User: The target is the plasmid maintenance system killer protein from Bradyrhizobium: MNTFADERTEDVFHGRHRTDVPESVARRAARQIDILLAAARLEDCRIAGRGRIAKRRNTAPPTFCCNTEGQWWITFQWQLEKAVNIALEDTG

The starting nanobody, numbered sequentially, is: QVQLQESGGGLVQAGGSLRLSCAVSGSNVSKLVMGWYRQAPGKQREFVASIALIGTAFYRDSVKGRFTISRDNAKNTVYLQMNSLKPEDTAVYYCNARVLRSRGSSDPDEYWGQGTQVTVSS

Advisor: All structures and outcomes here are a model's predictions, plausible but untested by experiment.

User: Consider L53N+F58R. In the binder's CDR2, Leu53 touches the target's Phe13 and Asp34, and Phe58 covers its Ala38, Ala39, Asp44 and Ile47. Does this raise, lower or preserve binding?

Advisor: It lowers predicted binding sharply, leaving no reliable pose. Polar side chains probably suit these largely nonpolar patches poorly, though either edit could be responsible.

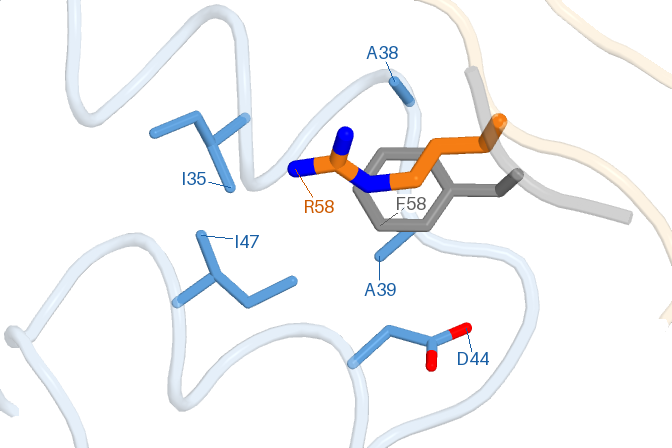
F58R near target Ala38, Asp44 and Ile47, with the old side chain gray, the new orange and target residues blue. In every panel, a dashed line is a polar contact in that particular model; a bond that most other predictions lack is treated as absent in the text.

User: The binder's Ala52 touches target Asp34, and Ile54 touches Asp34 and Ile35. Would A52V+I54Q be expected to bind less well than the parent?

Advisor: Yes, much weaker binding is predicted, with no convincing placement. Valine may crowd the target helix, or glutamine may sacrifice nonpolar packing.

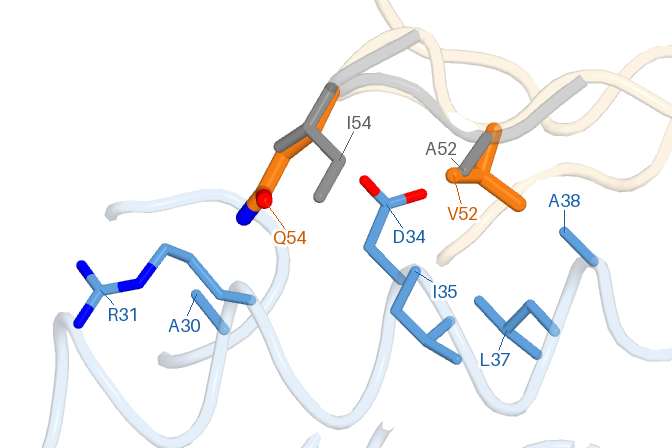
A52V+I54Q laid onto the parent's pose, near target Asp34 and Ile35.

User: Should I54L+L100Y go into affinity maturation? Ile54 lies against that helix, and CDR3's Leu100 meets target Thr3, Phe4 and Phe13.

Advisor: Yes, it seems to boost predicted binding and becomes the parent. Leu54 touches target Arg31 and Asp34, and Tyr100 meets Thr3 and Leu37. The pose shifts, and CDR3's backbone gains hydrogen bonds to target His14 and Arg16, which may help. Neither edit can be credited alone.

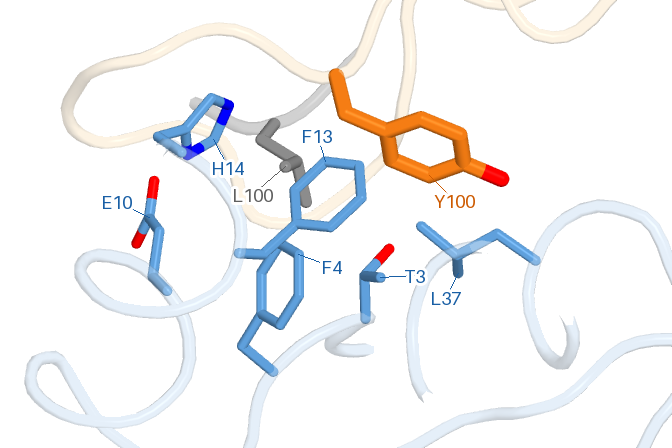
L100Y near target Thr3, Phe13, His14 and Leu37.

User: How would you describe the impact of L53I+T56R? Leu53 adjoins target Phe13, and Thr56 rests on target Ile35.

Advisor: Negative, the model suggests. Ile53 keeps its backbone hydrogen bond to target Asp34 but loses Phe13, while Arg56 moves to target Ile47. Lost packing may explain it.

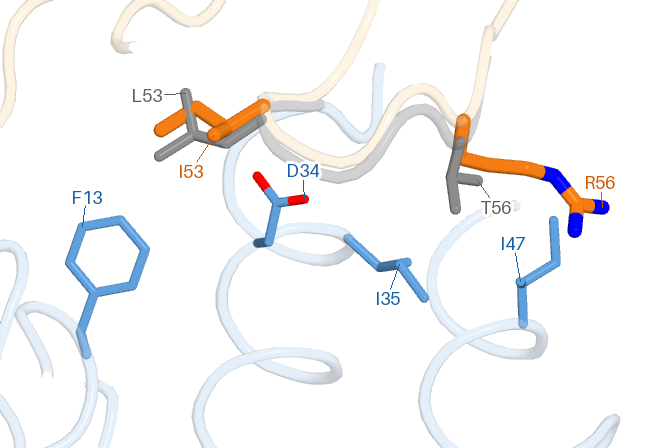
L53I+T56R near target Phe13, Asp34, Ile35 and Ile47.

User: Does F58I+E110N impair binding? Phe58 spans target Ile35, Ala38, Ala39, Asp44 and Ile47, while Glu110 now has no lasting contact.

Advisor: No, it improves predicted binding and is carried forward. Ile58 keeps that patch except Ile35, and Asn110 makes no stable contact. The pose shifts: binder Ala52 gains target Leu37 and Ala38, and Leu54 gains Phe13, although Asp61 loses its salt bridge to Arg41. CDR2 may sit more snugly, but the edits' shares are unknown.

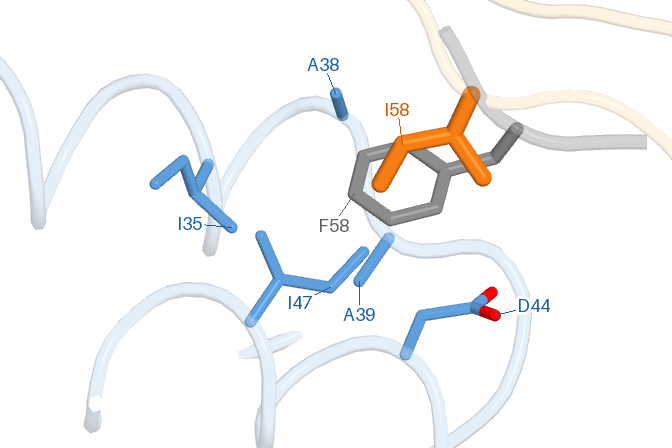
F58I near target Ala38, Asp44 and Ile47.

User: Tyr100 touches target Thr3 and Phe4 and hydrogen-bonds to His14. Does the Y100L mutant hold on as well?

Advisor: Yes, and even better in the prediction, so it becomes the parent. Leu100 nestles among target Thr3, Phe4, Phe13 and Leu37, and binder Arg98 regains target Lys82. Fitting this hydrophobic pocket apparently outweighs tyrosine's hydrogen bond.

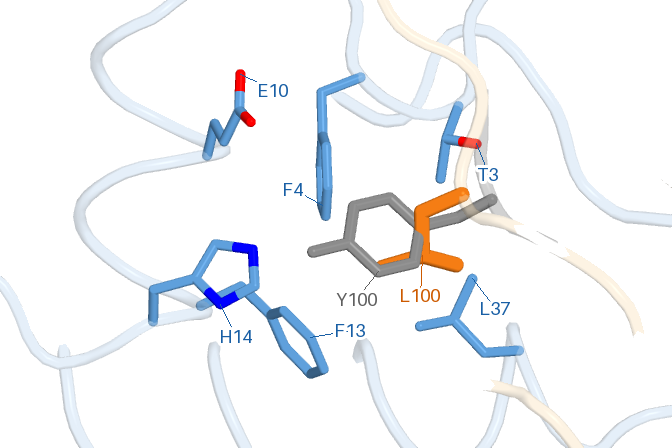
Y100L near target Phe4, Phe13 and Leu37.

User: Consider T56Y+R101K. Thr56 hydrogen-bonds to target Asp34 and touches Ile35 and Ala38; Arg101 lies along target Met1, Asn2 and Thr3. What happens to binding?

Advisor: It is predicted to be preserved, and the parent stays. Tyr56 loses the side-chain hydrogen bond and Ala38, and Lys101 loses Met1 and Asn2. Their backbone hydrogen bonds survive and may matter more.

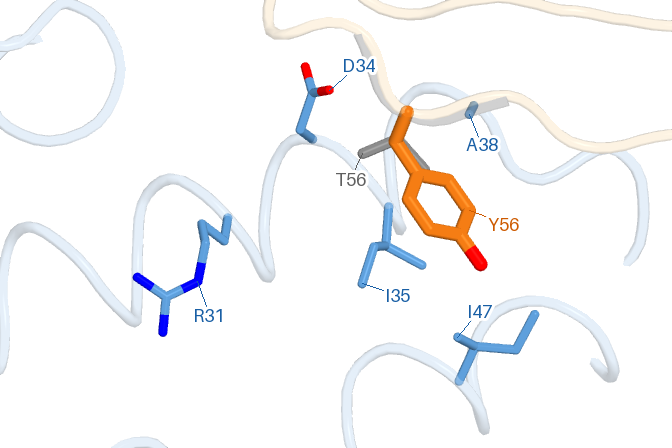
T56Y near target Asp34, Ile35 and Ala38.

User: Would L53H+R101F be expected to bind less well than the parent? Leu53 leans on target Phe13, and Arg101 on Met1 and Asn2.

Advisor: Yes, far weaker binding is predicted. His53 keeps Phe13, but Phe101 loses Met1 and Asn2, and binder Leu100 loses target Phe4. The rings may disturb the neighboring pocket.

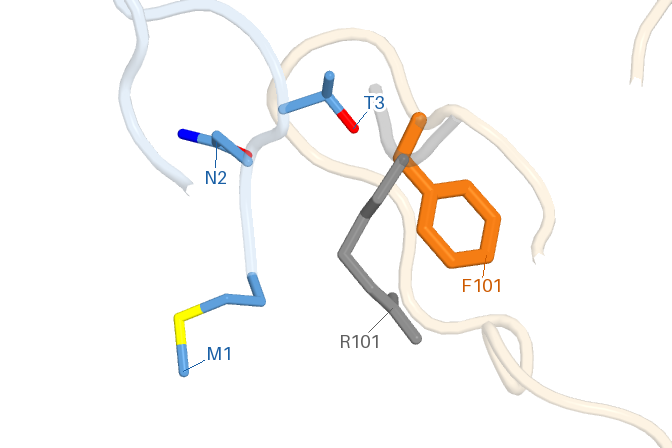
R101F near target Met1, Asn2 and Thr3.

User: Should L54I go into the maturation round? Leu54 contacts target Phe13, Ala30 and Asp34.

Advisor: It is optional, as predicted binding seems unaffected, and Leu54 stays. Isoleucine makes the same contacts, suggesting that either isomer fills this space.

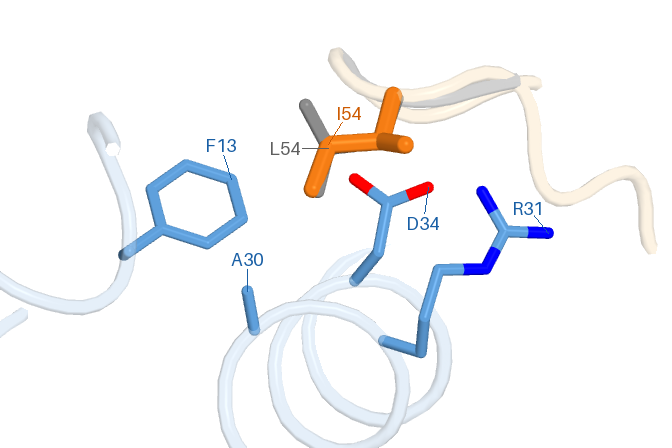
L54I near target Phe13, Ala30 and Asp34.

User: What is the impact of L53Y+R101Y, again replacing the residues against target Phe13 and the target's N-terminus?

Advisor: Strongly negative, most likely. Tyr53 adds target His14, while Tyr101 loses Asn2 but keeps its backbone bonds to Thr3. These contacts hardly explain the predicted drop, though rings at both positions again fare badly.

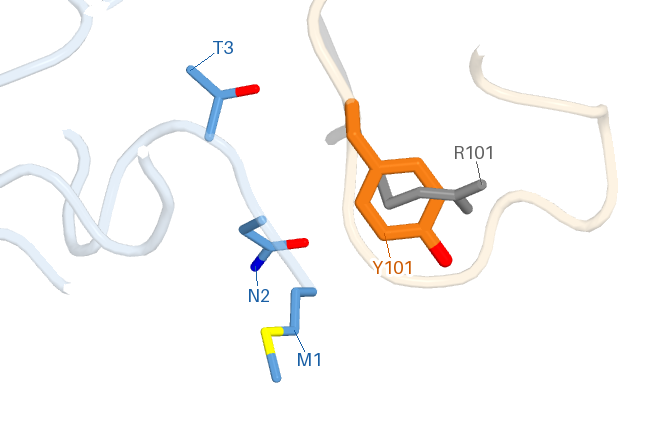
R101Y near target Met1, Asn2 and Thr3.

User: Does L53M alone, swapping the leucine against target Phe13, impair binding?

Advisor: No, predicted binding is left intact, and the parent stands. Met53 keeps Phe13 and the backbone bond to Asp34, though binder Arg101 loses target Asn2. A flexible nonpolar chain seems an adequate substitute.

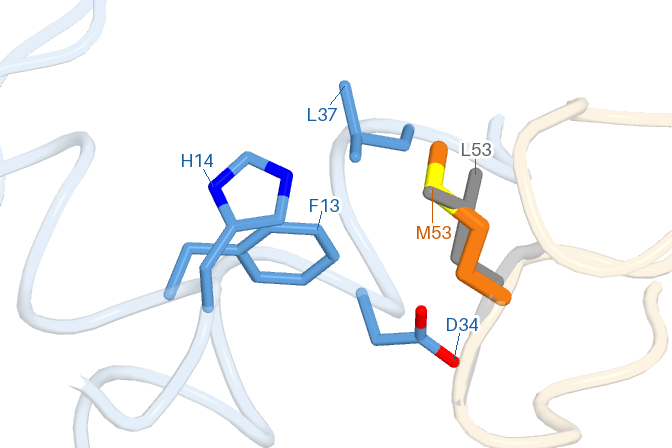
L53M near target Phe13 and Asp34.

User: Gly55's backbone hydrogen-bonds to target Asp34, and Ile58 touches Ala38, Asp44 and Ile47. Does G55P+I58P hold on as well?

Advisor: No, it is expected to hold far less well. Pro55, lacking an amide hydrogen, loses that bond, and Pro58 keeps only Ala38. Binder Ala52 and Leu54 also shed contacts, so the prolines probably distort CDR2.

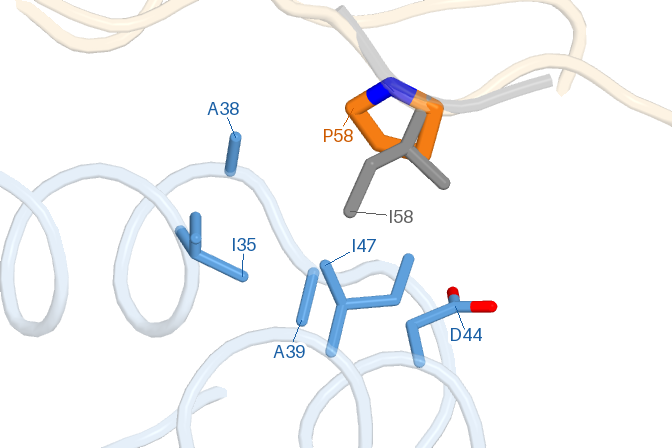
I58P near target Ala38, Asp44 and Ile47.

User: Consider L53I by itself, where leucine meets target Phe13. Does it raise, lower or preserve binding?

Advisor: It preserves predicted binding, and the parent is unchanged. Ile53 retains Phe13 and the bond to Asp34. This casts suspicion on arginine in L53I+T56R, although that mutant had a different parent.

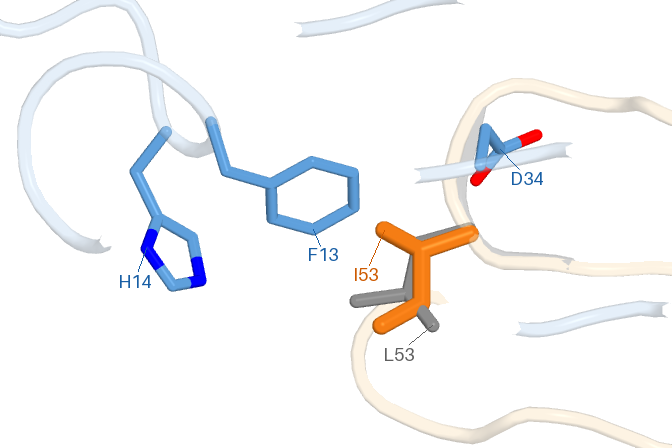
L53I near target Phe13, His14 and Asp34.

User: CDR1's Lys31 has no stable contact, and Ser102 only grazes target Asn2. Would K31A+S102T be expected to bind less well?

Advisor: No, comparable binding is predicted, so the parent remains. Ala31 stays uninvolved, and Thr102 merely brushes target Asn2 and Glu10. Both positions look peripheral.

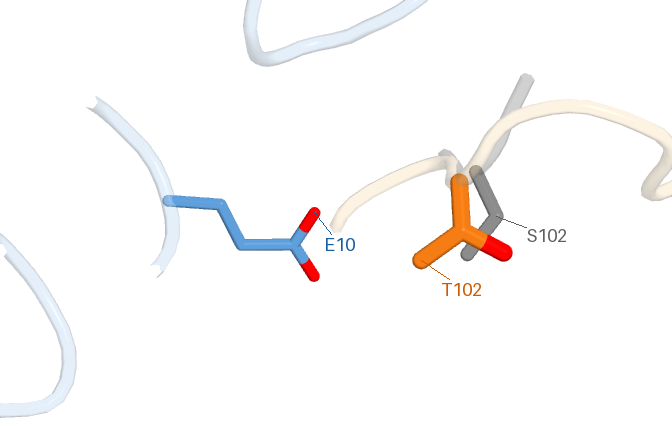
S102T near target Glu10.

User: Should R101I+G104R go forward? Arg101 runs along target Met1 to Thr3, and Gly104 skims Asn2.

Advisor: It is optional; computed binding seems unaffected, and the parent is kept. Ile101 loses Met1 but retains Asn2 and the backbone bonds to Thr3, while Arg104 finds no lasting partner. Position 101 apparently needs no positive charge.

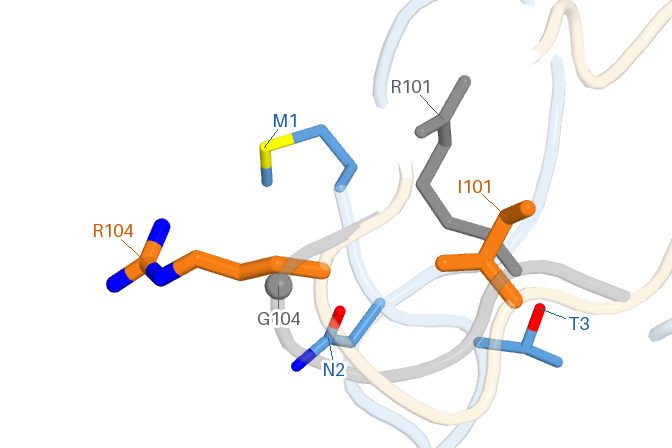
R101I+G104R near target Met1, Asn2 and Thr3.

User: How would you describe L54V+I58V? Leu54 reaches target Phe13, Ala30 and Asp34, and Ile58 reaches Ala38, Asp44 and Ile47.

Advisor: Negative for binding, by prediction. Val54 loses Ala30 and Val58 loses Ile47, so valine is probably too short at one or both sites.

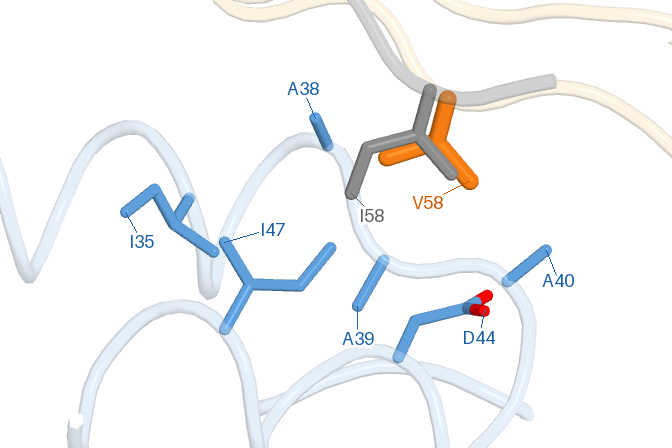
I58V near target Ala38, Asp44 and Ile47.

User: Does A52L+L54M impair binding? Ala52 sits against target Asp34, Leu37 and Ala38, and Leu54 against Phe13, Ala30 and Asp34.

Advisor: Yes, predicted binding is severely impaired, and no dependable pose emerges. As with A52V+I54Q, a larger residue 52 may collide with the helix, though position 54 also changes in both mutants.

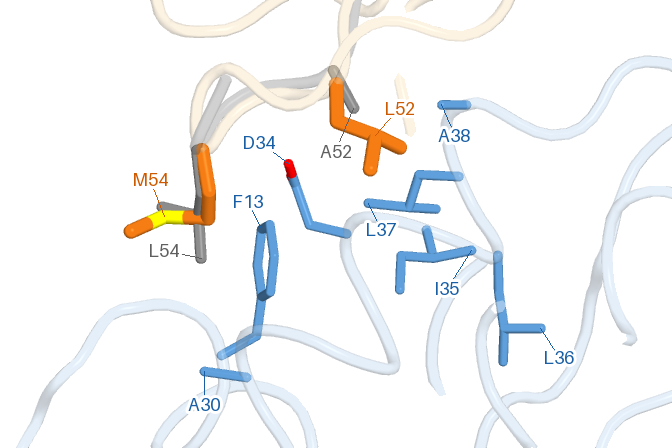
A52L+L54M laid onto the parent's pose, near target Asp34, Leu37 and Ala38.

User: Does L54Q+T56K hold on as well? Leu54 touches target Phe13, Ala30 and Asp34, and Thr56 touches Asp34, Ile35 and Ala38.

Advisor: No, its predicted hold is much weaker. Gln54 hydrogen-bonds to Phe13's backbone but loses Ala30; Lys56 loses Ala38 and the side-chain bond to Asp34. Tyr56 tolerates those same losses, so polarity at 54 or charge at 56 may be the cause.

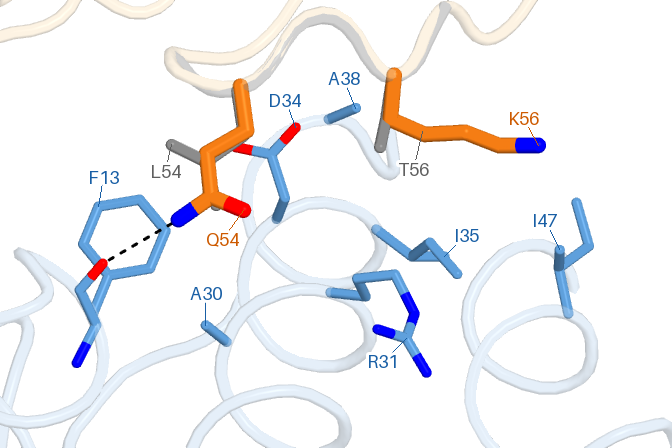
L54Q+T56K near target Phe13, Ala30, Asp34 and Ala38.

User: Which design comes out best, and what does this target want?

Advisor: The parent carrying I54L+F58I+E110N, predicted to bind far better than the start: QVQLQESGGGLVQAGGSLRLSCAVSGSNVSKLVMGWYRQAPGKQREFVASIALLGTAIYRDSVKGRFTISRDNAKNTVYLQMNSLKPEDTAVYYCNARVLRSRGSSDPDNYWGQGTQVTVSS

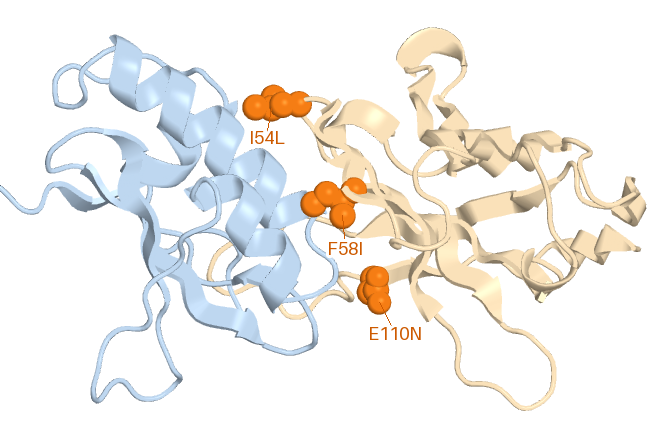
The final complex, with the target pale blue, the binder pale orange and side chains that differ from the start as orange spheres.

The predictions favor a CDR2 whose backbone at 53 to 56 hydrogen-bonds to target Asp34, surrounded by fitted nonpolar side chains. That means small alanine at 52, leucine, isoleucine or methionine at 53, leucine or isoleucine at 54, and isoleucine at 58 reaching target Ile47. Glycine at 55 and threonine or tyrosine at 56 complete the loop.

In CDR3, they favor leucine over tyrosine at 100, among target Phe4, Phe13 and Leu37, and backbone pairing between residue 101 and target Thr3. Binder Arg98 and Asp109 engage target Lys82, while positions 31, 102 and 104 appear permissive.

On the evidence of paired edits only, they disfavor bulk at 52, polar residues at 53, 54 or 58, positive charge at 56, prolines in CDR2, valines at 54 and 58 together, and rings at both 53 and 101.